# Mutating a nanobody against a single-stranded DNA-binding protein

The target was a single-stranded DNA-binding protein from Flavobacteriales.

Target sequence: MKNKVQLIGYVGQDPEFRNFENEVSRLKCSIATHDRVKNAEGAYEDRTVWHNVVMFNKLASRASKILKRGDLCAIEGSLSYYSYTNTEQQSVNRTDVVARDFAYLGNASAKEPKSVEETA

Starting nanobody, numbered sequentially: QVQLQESGGGLVQAGGSLRLSCAAAGRYSNLSAVGWFRQAPGKEREFVGTMFIFYGVPYYADSVKGRFIISRDNAKNTVYLQMNSLKPEDTAVYYCAADDESHDGRDGYDYWGQGTQVTVSS

Modelled complex:
């Protein structure tokens, strides 16, 4: 494996899905990962990093039906770097994770899971 | 406000090759998917292939797989369709189409070219 990324984090906003013809499709989403880091006073602070994720075709179609804003998910993919010139003639650099797979891991707003109730 | 222009069509004998070009005039910065389509007289438009140009990820129709290659030239903001081992059945008007990434949330392609004729004689 020469280029591998794994992210575990939260979907920032509802993914953007575009269906082209003939089973060609693309999904874009942002994933937040959180670290706890120690500041100069010895207190822990939350640090958030945002990642751009893109998916294609059958994977994109499946993700568009499953992933929503606030969901916890895992992404497996690879880094892709590109640049383009915007309409203001500025070079814009982008880094995306091109996903090969994802897994839904739960909803962040679900605070009382049934598993804490007594089971018989 | 993007105009797409195909070029490179013409007459070629069966077994020959042609390379089509799809060039964008106007704003170049947000095109991220480029598709190739073709339409023969009296038939519906047929998908040929698509490339997500920032990632170099191509997809082809079965009828052209292994014979046609989509590529790009970032310096000129141009996408190519290399057509090899041409058959009379490949005779059609070829169109390129592109998305505008700033118009996410819409299906299909945002811009279409006017087409270029490819004629393959036996």
């Amino acid at each position: 494996m020469k280029n591998k990324v794994q992210l575990i984090g939260y979907v920032g906003q509802d993914p953007e899905f575009r269906n082209f013809e003939n089973e060609v499709s693309r999904l874009k989403c942002s994933i937040a990962t959180h670290d706890r880091v120690k500041n100069a006073e010895g207190a822990y602070e939350d640090r958030t990093v945002w990642h751009n994720v893109v998916m294609f075709n059958k994977l994109a179609s499946r993700a568009s039906k499953i992933l929503k804003r606030g969901d916890l998910c895992a992404i497996e993919g690879s880094l892709s770097y590109y640049s383009y010139t915007n309409t203001e003639q500025q070079s814009v650099n982008r880094t995306d994770v091109v996903a090969r797979d994802f897994a839904y891991l739960g909803n962040a707003s679900a605070k009382e899971p049934k598993s804490v109730e007594e089971t018989a | 406000q993007v105009q797409l222009q195909e070029s490179g069509g013409g007459l070629v004998q069966a077994g020959g090759s042609l390379r089509l070009s799809c060039a964008a005039a106007g704003r170049y910065s947000n095109l991220s998917a480029v598709g190739w389509f073709r339409q023969a007289p009296g038939k519906e438009r047929e998908f040929v292939g698509t490339m997500f140009i920032f990632y170099g990820v191509p997809y082809y129709a079965d009828s052209v797989k292994g014979r046609f290659i989509i590529s790009r030239d970032n310096a000129k903001n141009t996408v190519y369709l290399q057509m090899n081992s041409l058959k009379p059945e490949d005779t059609a008007v070829y169109y390129c189409a592109a998305d505008d990434e700033s118009h996410d949330g819409r299906d299909g392609y945002d811009y279409w070219g006017q087409g270029t004729q490819v004629t393959v004689s036996s």

All structures and binding outcomes described here were computed, not measured.

## Mutant 1

Changing binder aspartate 100 to glycine and tyrosine 109 to histidine was expected to reduce affinity relative to the starting design, the initial reference. Within CDR3, His109 still lay against target Phe20, but binder Asp107 and Gly108 lost their hydrogen bonds to target Asn19. Either mutation may have unsettled the loop.

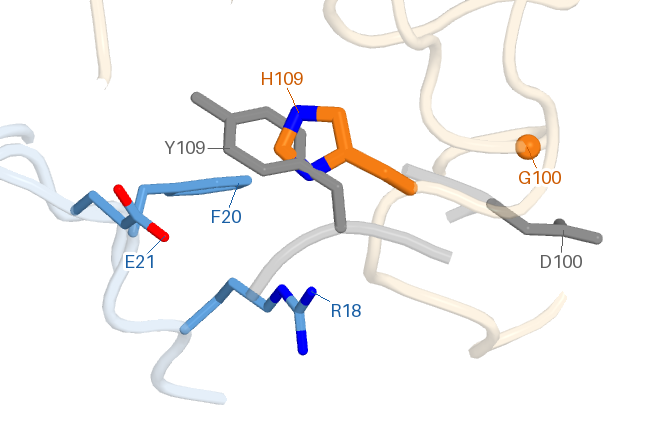
Aspartate 100 to glycine and tyrosine 109 to histidine, with old side chains gray, new ones orange, and target Arg18, Phe20 and Glu21 blue. In every panel, a dashed line is a polar contact in that particular model; only those that persist from model to model count as bonds in the text.

## Mutant 2

Tyrosine 59 to glutamate in CDR2, paired with glycine 108 to lysine in CDR3, lowered predicted affinity. Glu59 stayed against target Val24 and added a hydrogen bond to target Asn57. Lys108 met target Phe20 but lacked glycine's backbone bonds to target Arg18 and Asn19. The two effects could not be separated.

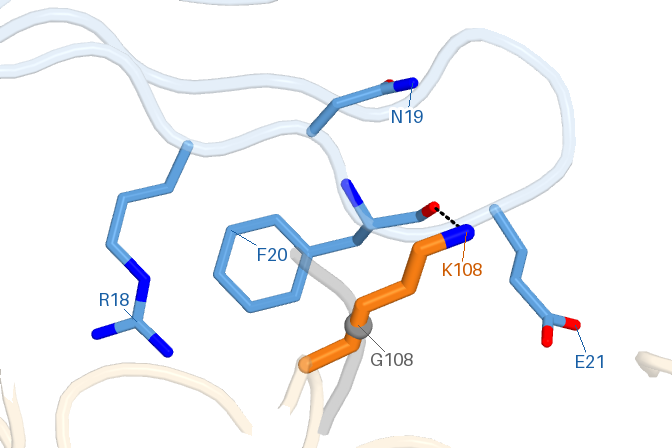
Glycine 108 to lysine, beside target Arg18, Asn19, Phe20 and Glu21.

## Mutant 3

Aspartate 99 to asparagine and tyrosine 109 to phenylalanine were together expected to reduce affinity. Both CDR3 residues still touched target Phe20, but neutral Asn99 could not keep the salt bridge to target Arg26, which also lost its hydrogen bond with binder Ser32. Removing either the charge or the tyrosine hydroxyl could have been responsible.

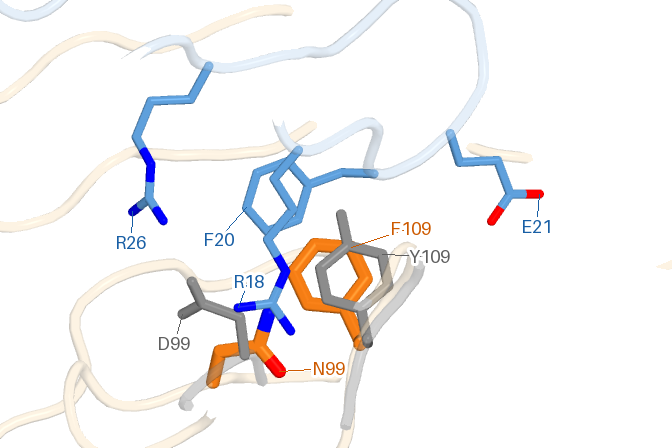
Aspartate 99 to asparagine and tyrosine 109 to phenylalanine, near target Phe20 and Arg26.

## Mutant 4

With tyrosine 55 to arginine in CDR2 and arginine 106 to asparagine in CDR3, predicted affinity fell sharply. Tyr55 had nestled among target Val54, Phe56, Ser80, Tyr82, Asp96 and Val98, hydrogen-bonding to the aspartate, while Arg106 had made a backbone hydrogen bond to target Arg18. A charged arginine probably suited Tyr55's largely hydrophobic patch poorly, but the mutant could not be placed reliably on the target.

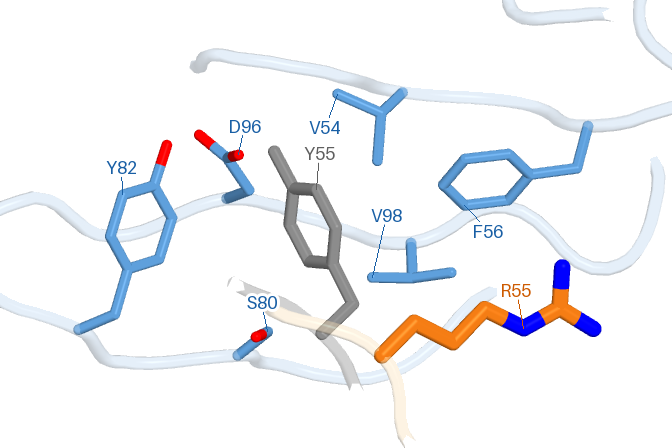
Tyrosine 55 to arginine, among target Phe56, Tyr82, Asp96 and Val98.

## Mutant 5

On its own, glycine 108 to glutamine was expected to reduce affinity. The backbone bond to target Arg18 survived, but the one to target Asn19 did not. Binder Asp107 also lost its bond to that asparagine, and binder Asp110 its salt bridge to that arginine. A long, flexible side chain may have fitted this part of CDR3 poorly.

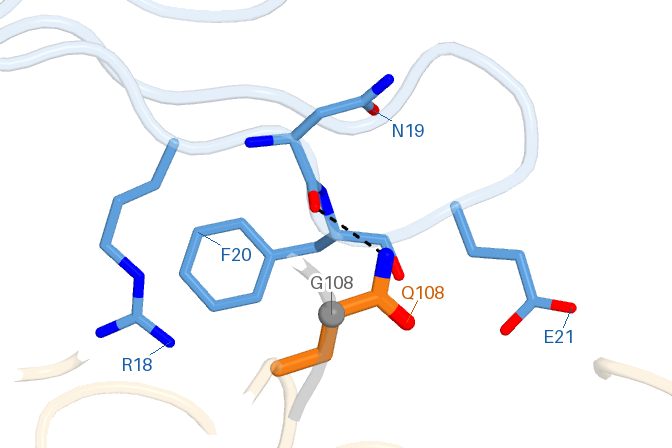
Glycine 108 to glutamine, beside target Arg18, Asn19, Phe20 and Glu21.

## Mutant 6

Two CDR2 mutations, phenylalanine 52 to asparagine and tyrosine 55 to phenylalanine, were expected to reduce affinity greatly. Phe52 had spanned target Phe20, Val24, Arg26 and Phe56, a surface that small, polar asparagine would probably cover poorly. Phe55 lacked the hydroxyl that had bonded to target Asp96. No dependable model of the complex emerged, leaving the new contacts unknown.

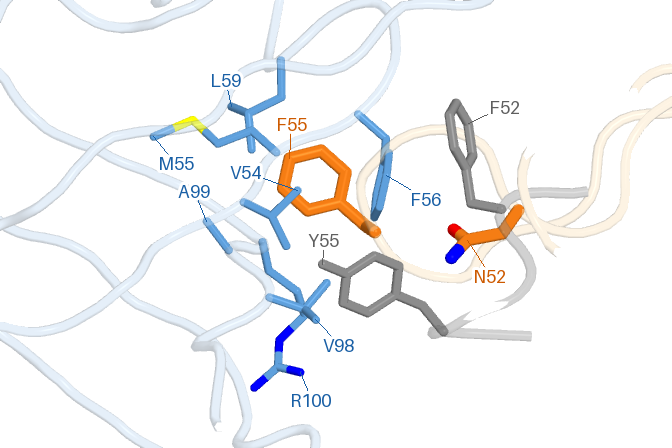
Phenylalanine 52 to asparagine and tyrosine 55 to phenylalanine, overlaid on the reference pose with target Val54, Phe56 and Val98.

## Mutant 7

Glycine 108 to proline was expected to enhance affinity, and this mutant became the reference. Pro108 exchanged glycine's backbone hydrogen bonds for packing against target Asn19 and Phe20. Elsewhere, binder Glu101 gained a salt bridge to target Arg26, and binder Tyr59 reached target Phe56.

Lysine and glutamine had also given up the bond to target Asn19, so that loss alone could not explain their outcomes. Proline's ring restricts the backbone and may have held CDR3 in a favorable shape.

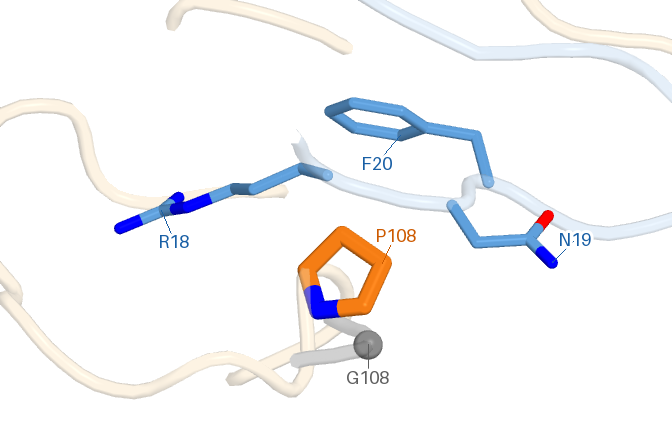
Glycine 108 to proline, with the earlier binder overlaid on the new pose beside target Arg18, Asn19 and Phe20.

## Mutant 8

Asparagine 30 to serine in CDR1 and valine 57 to leucine in CDR2 raised predicted affinity, and both were kept. Val57 had made no lasting contact, whereas the longer Leu57 reached target Phe56. Asn30 had rested on target Tyr84, while Ser30 only grazed target Thr85. Binder Arg27 gained hydrogen bonds to the target backbone at Thr85 and Asn86. Added hydrophobic contact plausibly helped, although neither mutation was tested alone.

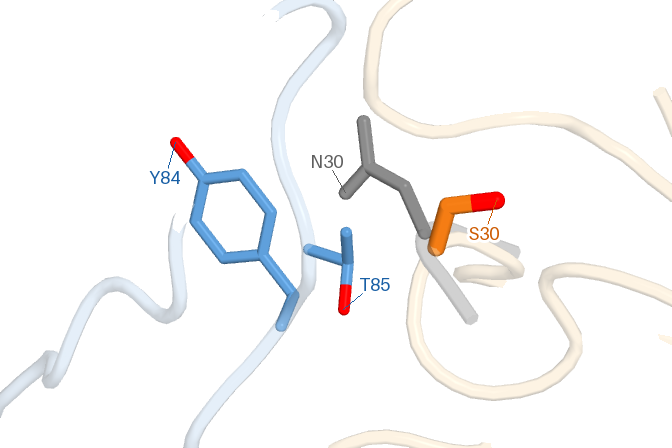
Asparagine 30 to serine, near target Tyr84 and Thr85.

## Mutant 9

Alanine 33 to valine in CDR1, combined with aspartate 99 to proline in CDR3, was expected to enhance affinity, and both entered the reference. Each position still contacted target Phe20, now with more hydrocarbon that may have fitted its ring better. Binder Ser30 also settled against target Tyr84. Asp99's salt bridge, by then made with target Arg18, disappeared, so that charge was dispensable in this combination.

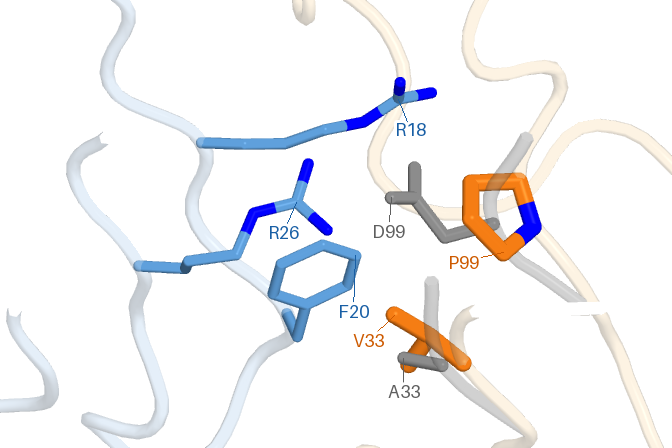
Alanine 33 to valine and aspartate 99 to proline, with the earlier binder overlaid on the new pose near target Arg18, Phe20 and Arg26.

## Mutant 10

For tyrosine 55 to leucine with proline 108 to histidine, a large reduction in affinity was predicted. Leu55 retained only target Phe56 and Val98 as partners, losing the hydrogen bond to target Asp96. His108 touched target Asn19, Phe20 and Glu21, whereas proline in this reference touched only the last. That wider contact apparently could not offset losing the tyrosine, the rigid proline, or both.

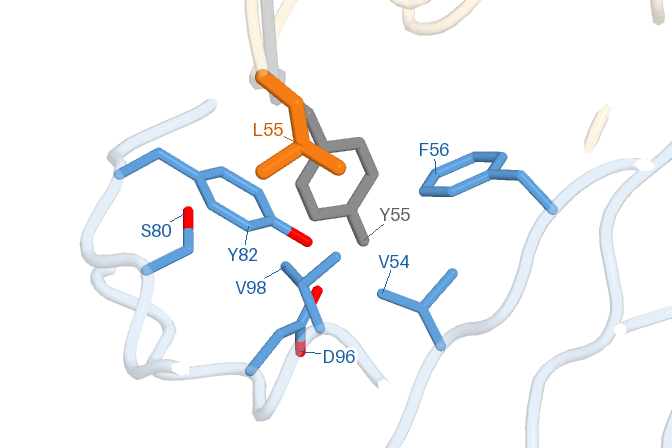
Tyrosine 55 to leucine, among target Phe56, Tyr82, Asp96 and Val98.

## Mutant 11

Mutating phenylalanine 54 to tyrosine in CDR2 and glutamate 101 to phenylalanine in CDR3 was expected to reduce affinity severely. The nanobody adopted a different pose. Residue 54 left target Tyr82 and Tyr84, and residue 101 traded its salt bridge with target Arg26 for packing against target Leu59, Arg62 and Phe102. The rearrangement obscured each mutation's role.

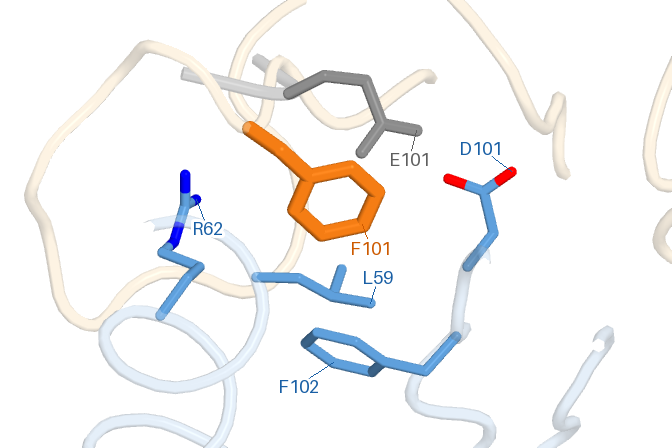
Glutamate 101 to phenylalanine, with the reference overlaid on the new pose near target Leu59, Arg62 and Phe102.

## Mutant 12

Tyrosine 55 to phenylalanine and tyrosine 59 to glycine lowered expected affinity. Phe55 preserved all of tyrosine's packing but could not hydrogen-bond to target Asp96. Tyr59 had leaned on target Val24 and Asn57, whereas glycine merely brushed the valine. Either CDR2 loss could have contributed.

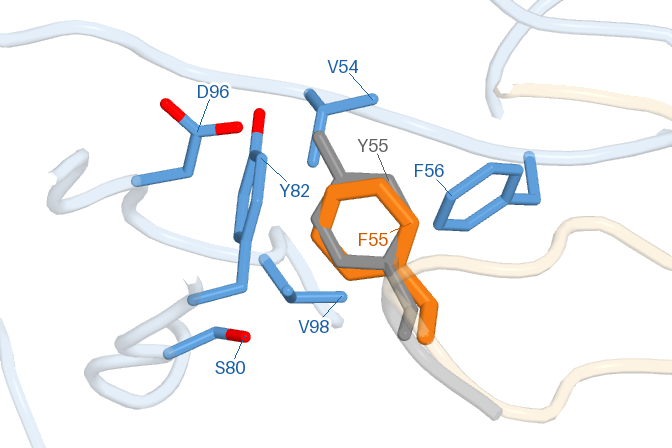
Tyrosine 55 to phenylalanine, among target Phe56, Tyr82, Asp96 and Val98.

## Mutant 13

The single mutation phenylalanine 54 to isoleucine was expected to reduce affinity steeply. Ile54 held on to target Tyr82 but lost target Tyr84, and binder Ser30 lost its contacts with target Tyr84 and Thr85. Hydrophobicity alone seemed insufficient: a flat ring may have been needed to span both tyrosines and support CDR1.

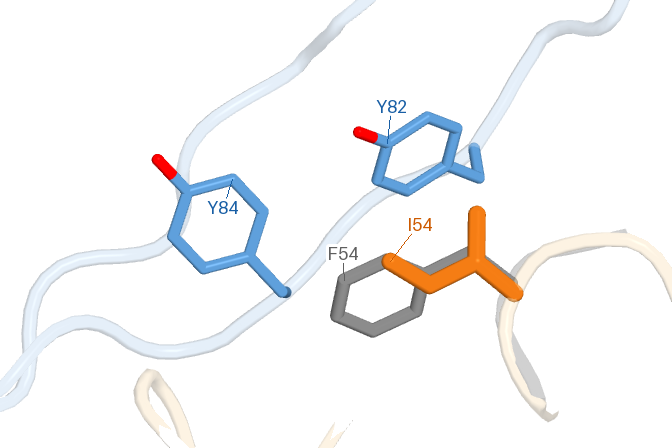
Phenylalanine 54 to isoleucine, beside target Tyr82 and Tyr84.

## Mutant 14

Glycine 105 to serine left predicted affinity essentially unchanged and was not adopted. Both residues made only glancing contact with target Arg18, suggesting that this CDR3 position was peripheral.

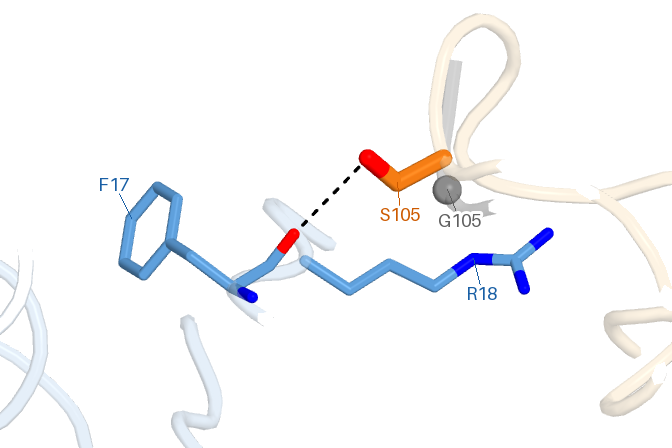
Glycine 105 to serine, near target Phe17 and Arg18.

## Mutant 15

Phenylalanine 54 to tyrosine with tyrosine 55 to glycine brought a large drop in expected affinity. Glycine removed the side chain that had covered the patch around target Phe56 and Asp96, while Tyr54 added a hydroxyl to the ring that had met target Tyr82 and Tyr84. Lost packing was a likely cause, but the modelled complex was too uncertain to tell.

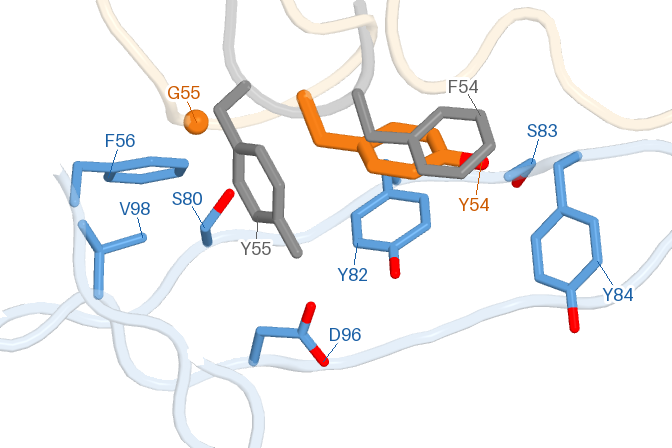
Phenylalanine 54 to tyrosine and tyrosine 55 to glycine, overlaid on the reference pose with target Phe56, Tyr82, Tyr84 and Asp96.

## What the target wants from a binder

Mutant 9 was the best design, with far higher predicted affinity than the start. It carried Ser30, Val33, Leu57, Pro99 and Pro108.

Final sequence: QVQLQESGGGLVQAGGSLRLSCAAAGRYSSLSVVGWFRQAPGKEREFVGTMFIFYGLPYYADSVKGRFIISRDNAKNTVYLQMNSLKPEDTAVYYCAAPDESHDGRDPYDYWGQGTQVTVSS

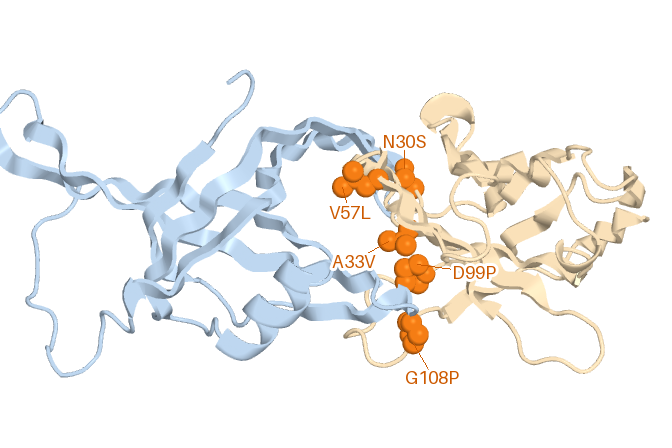
The final complex, with the target pale blue, the binder pale orange and the mutated side chains as orange spheres.

The predictions favored an aromatic CDR2 laid across the target's strands: Phe52 against target Phe20 and Phe56, Phe54 spanning target Tyr82 and Tyr84, and Tyr55 packing broadly while bonding to target Asp96. Binder Leu57 and Tyr59 extended this surface.

They also favored proline at binder position 108 and, as a pair, compact nonpolar residues at 33 and 99 around target Phe20. Polar contacts completed the modelled interface, with binder Ser30 bonding to target Thr85, and binder Glu101 and Asp110 pairing with target Arg26 and Arg18, respectively.

The predictions argued against isoleucine at binder position 54 and long, flexible side chains at 108. Every mutant that replaced Tyr55 also lost predicted affinity, most severely among those without an aromatic ring there or at 52, although each carried a second mutation.